Engineer: The target is an L,D-TPase catalytic domain-containing protein from Pseudomonadota.

Target sequence: MSRTALKMIDVRRKPGHRSRGQLIAGQMVLHCALGKGGITAFKREGDGGTPLARMRLLYGFKRPDKRVIAPTGLNLRALRRADGWCEVGNDRNYNRMVRIPYGASHETMWRKDDLYDICIVMDWNIKPRRRSGGSAIFFHLARPGYTHTEGCIALNRRDMDRLLPFLSPETVIRVLR

Starting minibinder: DEELRRRLNDDDPEGLEQVIENLEELADNGVYEEVEAEAKDMAKESENPAIKEKAQVLAEEVEEKKAQ

Analyst: Nothing here is measured; all structures and effects on binding are a model's predictions.

Engineer: Does the binder substitution L4E damage the interface?

Analyst: Yes, binding likely suffers. L4, in helix 1, rests against the target's F42, and the glutamate variant has no reliable pose. This design may depend on that nonpolar contact, and the start remains our reference.

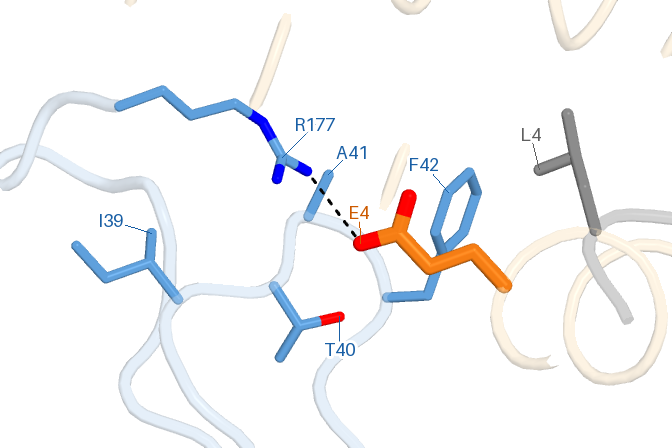
L4E near target T40, F42 and R177, with the old side chain gray, the new one orange and target residues blue. Each close-up shows one of several predicted models, with close polar atoms joined by dashes; the text follows the consensus of the predictions, so the two can differ.

Engineer: I need a binder at least as good as the reference. Does E21L clear that bar?

Analyst: No, it is predicted to fall short. E21, in helix 2, forms a salt bridge with target R130. The variant's placement is uncertain, but leucine cannot pair charges, which may explain the loss.

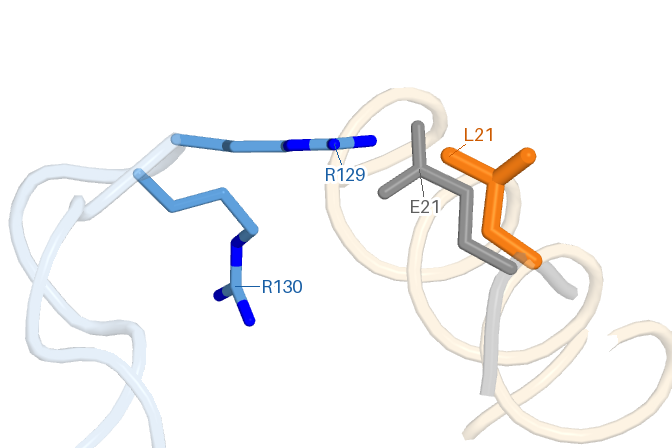
E21L beside target R129 and R130.

Engineer: How does D10A/N29D bind compared with the reference?

Analyst: More tightly, by prediction, so it becomes the reference. A10 gives up a salt bridge to target R44 and only grazes it. D29 keeps asparagine's backbone hydrogen bond to target R174, while adding packing there and a salt bridge to target R54. Binder Q18 also gains a hydrogen bond to target R130. The new charge pair may outweigh the old, though neither substitution is isolated.

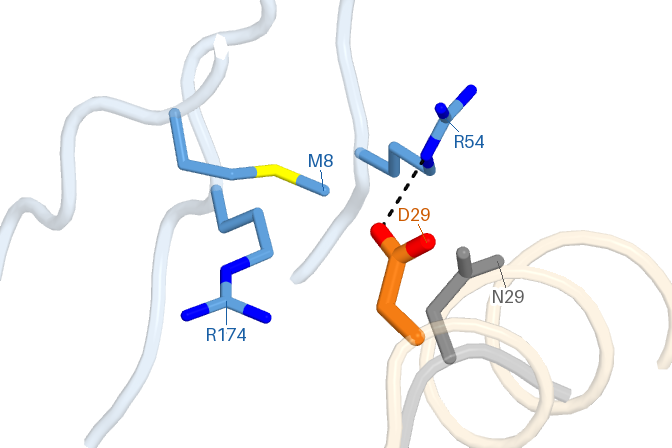
N29D among target M8, R54 and R174.

Engineer: How does L23A affect the thermodynamic favourability of binding?

Analyst: Predicted favourability goes down. L23 only brushes target L52, and the variant has no dependable pose, so contacts explain little. Leucine may help support the binder's own fold.

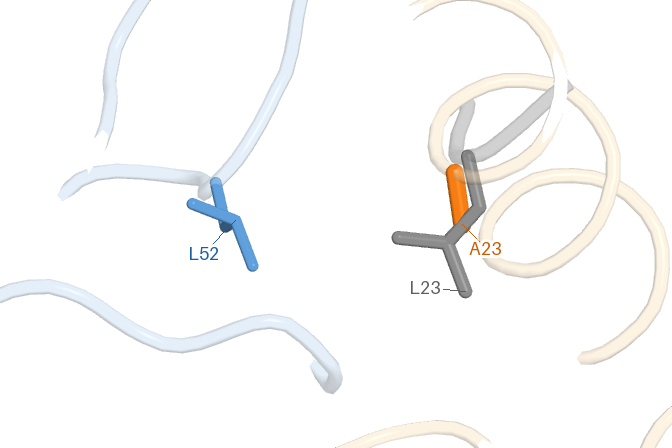
L23A next to target L52.

Engineer: So if I introduce N22W, does binding go down?

Analyst: Yes, predicted binding drops sharply. N22 fits against target A53 and W124, whereas the tryptophan variant cannot be placed with confidence. Its double ring is probably too bulky for that space.

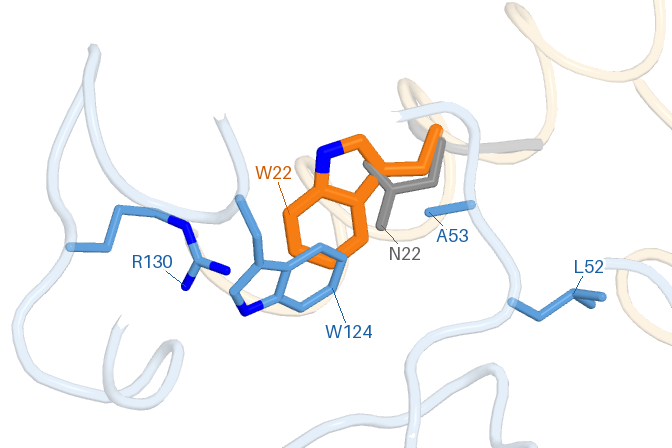
N22W with target L52, A53, W124 and R130.

Engineer: What is your verdict on Q18R/E25P: a help, a hindrance or neither?

Analyst: A major predicted hindrance, leaving no trustworthy pose. Q18 hydrogen-bonds to target R130, while E25 just reaches target R54. Arginine could repel R130 and proline could disrupt helix 2, but their effects cannot be separated.

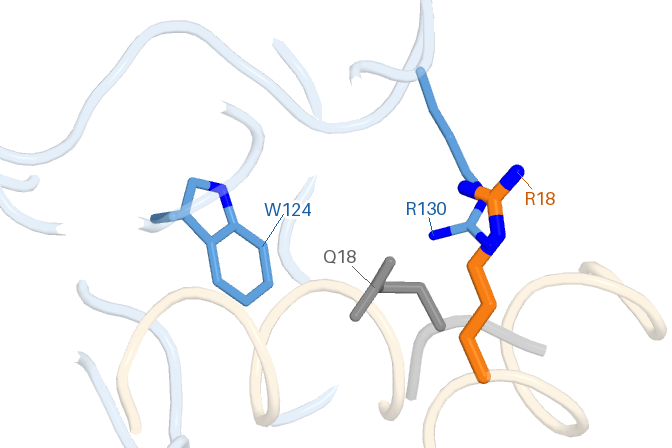
Q18R laid onto the earlier design's pose, near target W124 and R130.

Engineer: Would Q18D/L26K harm the interface?

Analyst: Yes, binding likely suffers badly, and no clear pose emerges. L26 nestles against target L52, A53, R54 and R174, so lysine would bring positive charge between two arginines. The shorter D18 might also miss target R130. Either substitution could be responsible.

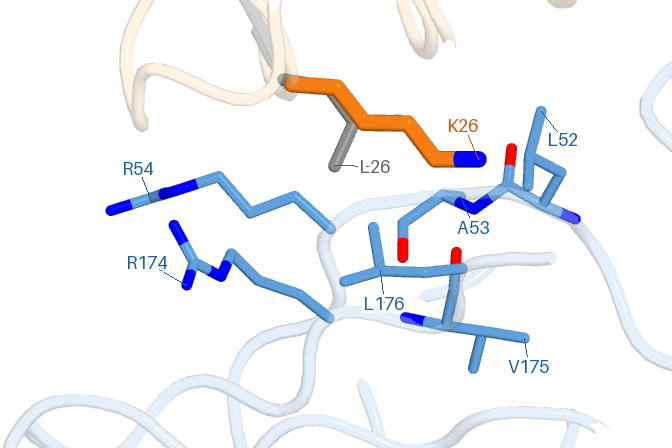
L26K laid onto the earlier design's pose, among target L52, A53, R54 and R174.

Engineer: Is A10Q at least as good as the reference?

Analyst: Yes, it roughly matches it in the predictions. Glutamine turns a glancing contact with target R44 into a hydrogen bond, and binder L16 gains contact with target F42. An exposed hydrogen bond may offer little over bonding with water. The reference keeps A10.

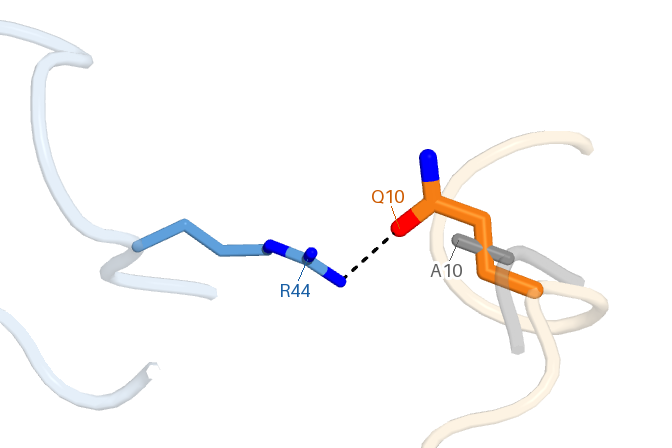
A10Q beside target R44.

Engineer: Describe how L26M binds relative to the reference.

Analyst: It is expected to bind more weakly. Methionine retains target A53, R54 and R174 but loses L52, and binder D29 loses its packing and backbone hydrogen bond with R174. Leucine's branched shape seems to fit better.

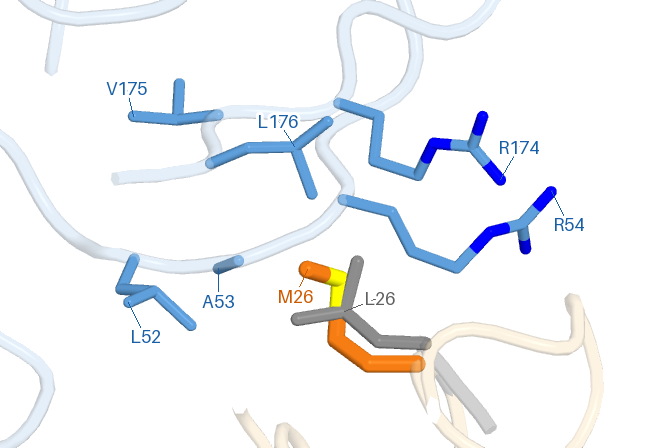
L26M among target L52, A53, R54 and R174.

Engineer: What does V31L do to the favourability of binding?

Analyst: It goes down in the model. Both side chains reach from a binder loop to target R174 and L176. However, binder D29 trades its backbone hydrogen bond to R174 for a salt bridge, and binder E34 loses contact with target R177. The extra bulk may displace these neighbours.

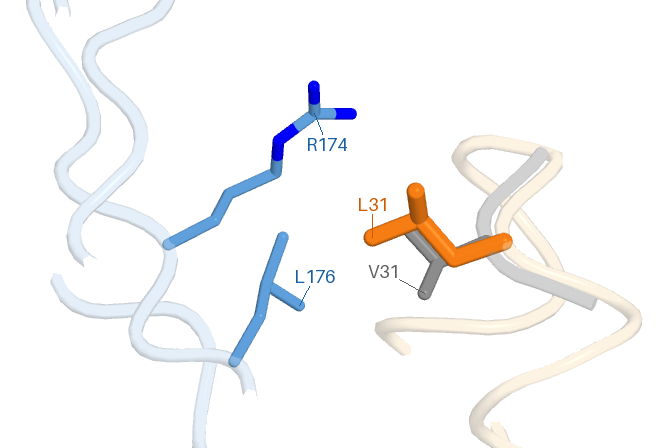
V31L against target R174 and L176.

Engineer: And if I introduce V31D, does binding drop?

Analyst: Yes, steeply, according to the prediction, with no settled pose. Although target R174 is positive, valine's nonpolar contact with it and target L176 appears more useful than a complementary charge.

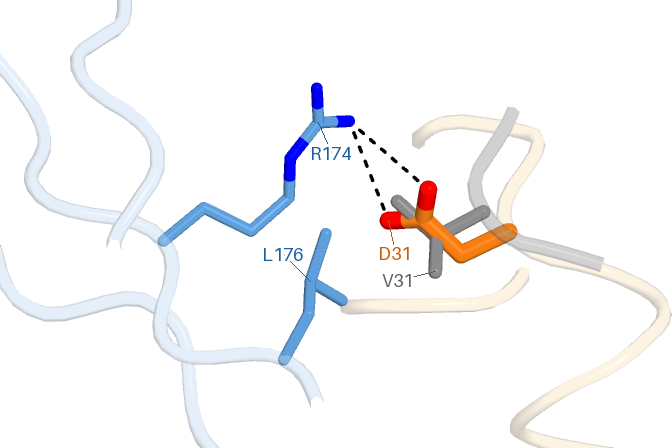
V31D near target R174 and L176.

Engineer: Is D11L a help, a hindrance or neither?

Analyst: A large predicted help, and it joins the reference. D11, in a loop, has no consistent target contact, whereas leucine lies against target F42 and R44, plausibly burying the aromatic ring and arginine's carbon chain. Binder E3 gains a salt bridge to target R18. Binder R7 hydrogen-bonds to the backbone of target G37, though it approaches R18's like charge, and binder D29 loses its backbone hydrogen bond.

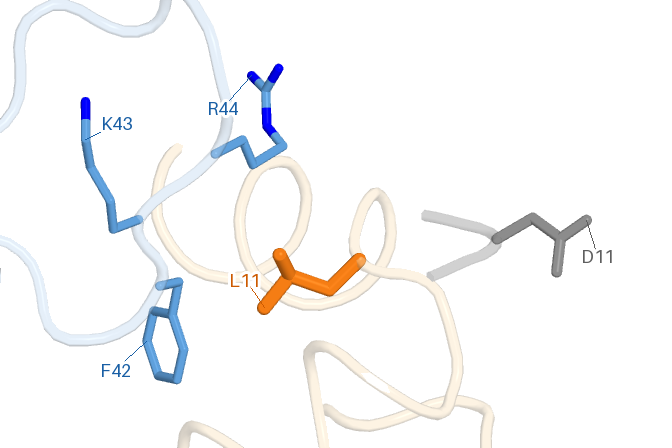
D11L near target F42, K43 and R44, with the old binder laid onto the new pose.

Engineer: Does R7N/A10K damage the interface?

Analyst: No, binding likely holds. N7 replaces hydrogen bonds to target G37 and T40 with one to R44, and removes the positive charge near target R18. K10 touches R44 as alanine does, but brings like charges together. Gains and losses may cancel, and the reference stands.

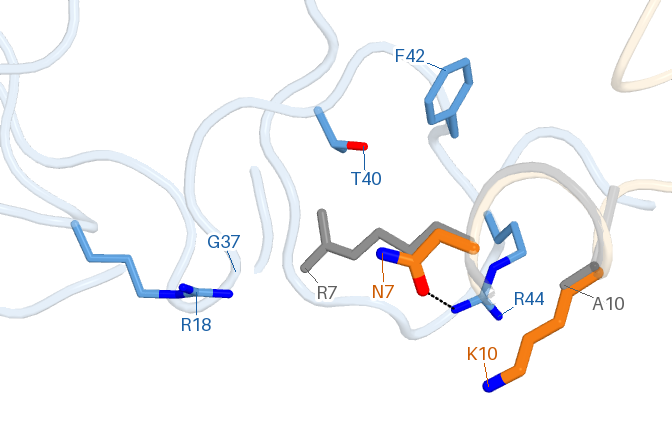
R7N/A10K with target R18, G37, T40 and R44.

Engineer: Does G15E meet the reference's standard?

Analyst: No, its computed binding falls short. G15 skims target R130, while glutamate forms a salt bridge with target R44 and contacts S132. Binder R7 gains a salt bridge to target D47, but binder E3, R7 and A10 lose their links to target R18, G37 and R44, respectively. Accommodating a side chain here may shift helix 1.

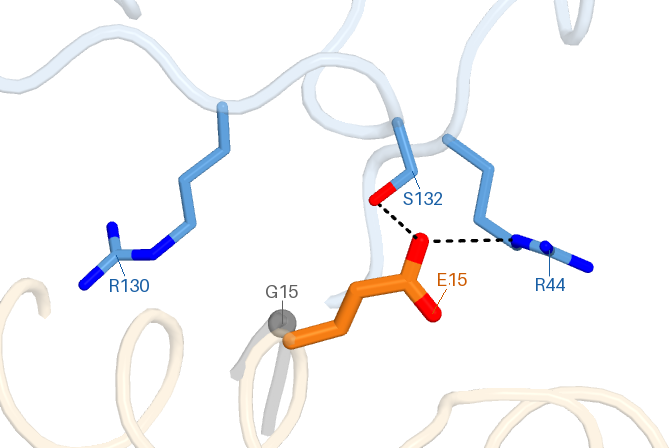
G15E among target R44, R130 and S132.

Engineer: How does V19L/V31L compare with the reference?

Analyst: It is predicted to bind far more weakly, with its position unresolved. V19 sits against target A41 and F42, and V31 against target R174 and L176. Both sites may be too snug for leucine. V31L is unfavourable alone in an earlier reference, so V19L's share is unclear.

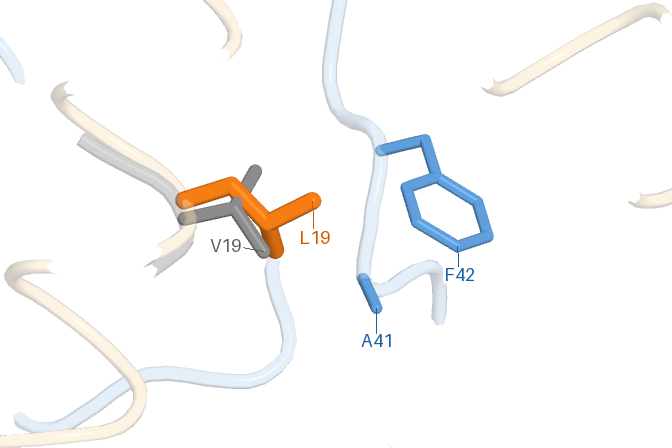
V19L beside target A41 and F42.

Engineer: How does L4E affect favourability in the current reference?

Analyst: Predicted favourability goes up, and E4 is carried forward. It preserves leucine's contact with target F42 and adds a hydrogen bond to target T40 and a salt bridge to R177, although binder Q18 and E25 lose some packing. The same substitution hurts the starting design; perhaps L11 now secures this region enough for glutamate to reach its partners.

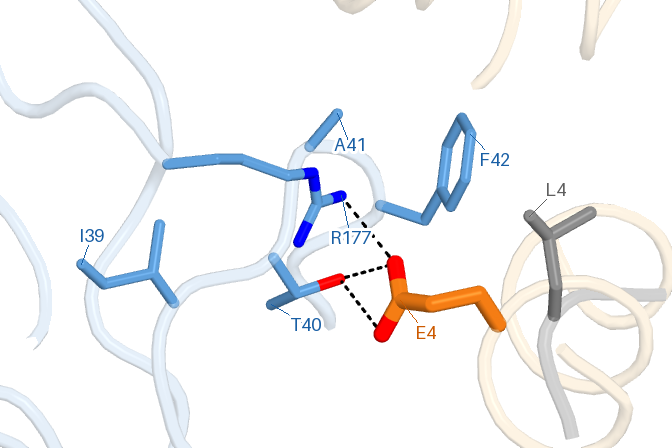
L4E with target T40, F42 and R177.

Engineer: If I add E34L/D41F, does binding go down?

Analyst: No, it is expected to rise, and both helix 3 substitutions are kept. L34 gives up a salt bridge to target R12 and extends its packing from target L176 to L52 and R177. F41 meets target F42, where aspartate has no lasting contact. Greater nonpolar burial probably helps, but neither substitution earns the credit alone.

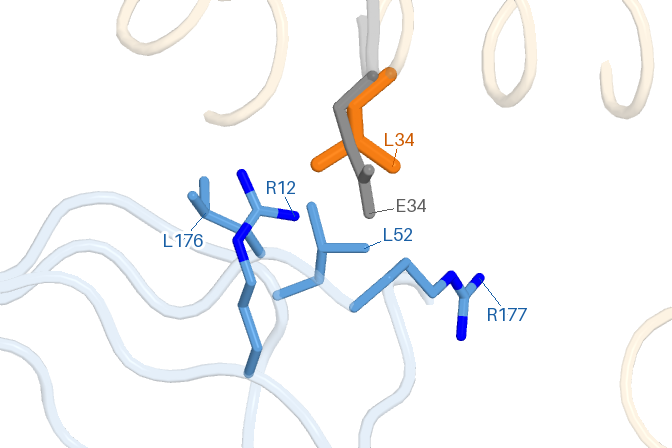
E34L among target R12, L52, L176 and R177.

Engineer: Your verdict on R7Y/G15Y: help, hindrance or neither?

Analyst: A severe predicted hindrance, with no convincing pose. Tyrosine may not reproduce R7's hydrogen bonds to target G37 and T40, and a ring at binder position 15, close to target R130, may crowd the interface. Their separate costs are unknown.

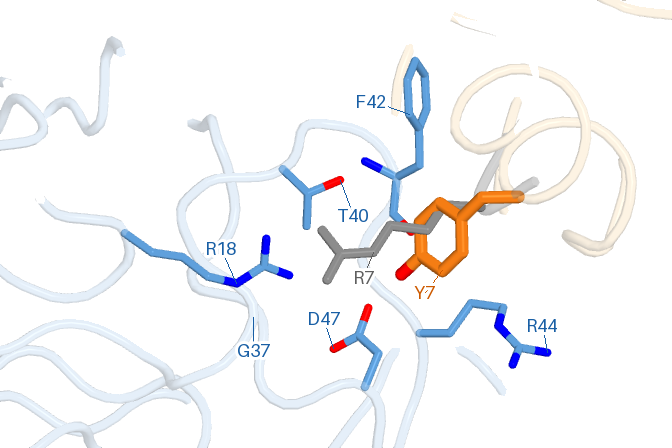
R7Y laid onto the earlier design's pose, near target R18, G37, T40 and F42.

Engineer: Which design is best overall?

Analyst: The L4E/D10A/D11L/N29D/E34L/D41F variant, which has a confidently modelled interface and far better predicted binding than the start.

Its sequence: DEEERRRLNALDPEGLEQVIENLEELADDGVYELVEAEAKFMAKESENPAIKEKAQVLAEEVEEKKAQ

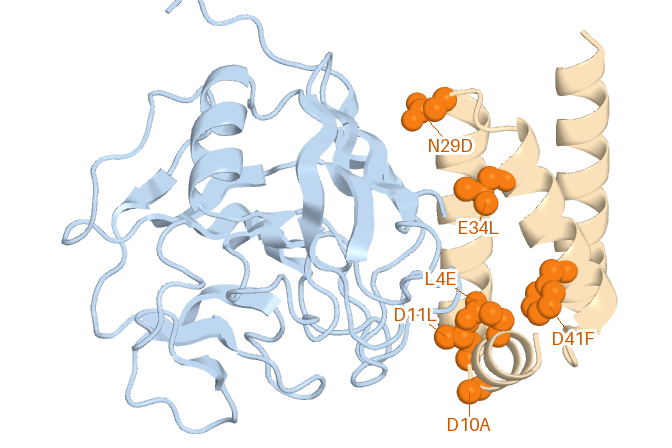
The whole final complex, with the target pale blue, the binder pale orange and side chains that differ from the start as orange spheres.

Engineer: What does this target want from a binder?

Analyst: The predictions favour nonpolar cover for target F42, supplied by binder L8, V19, F41, M42 and especially L11. A second patch, spanning target L52, A53, R174 and L176, suits the branched side chains of binder L26, V31 and L34. Around these patches, target arginines favour acidic or polar partners: binder E3 for R18, D29 for R54 and R174, Q18 for R130, and E38 and E4 for R177, though E4's benefit depends on the surrounding design.

They also favour keeping binder E21 and L23, while position 10 is tolerant. They argue against added bulk at binder positions 15, 22 and 31, methionine at 26 and aspartate at 31. Paired substitutions cast less certain doubt on leucine at 19, lysine at 26 and proline in helix 2. A new salt bridge is best avoided when it displaces neighbouring contacts.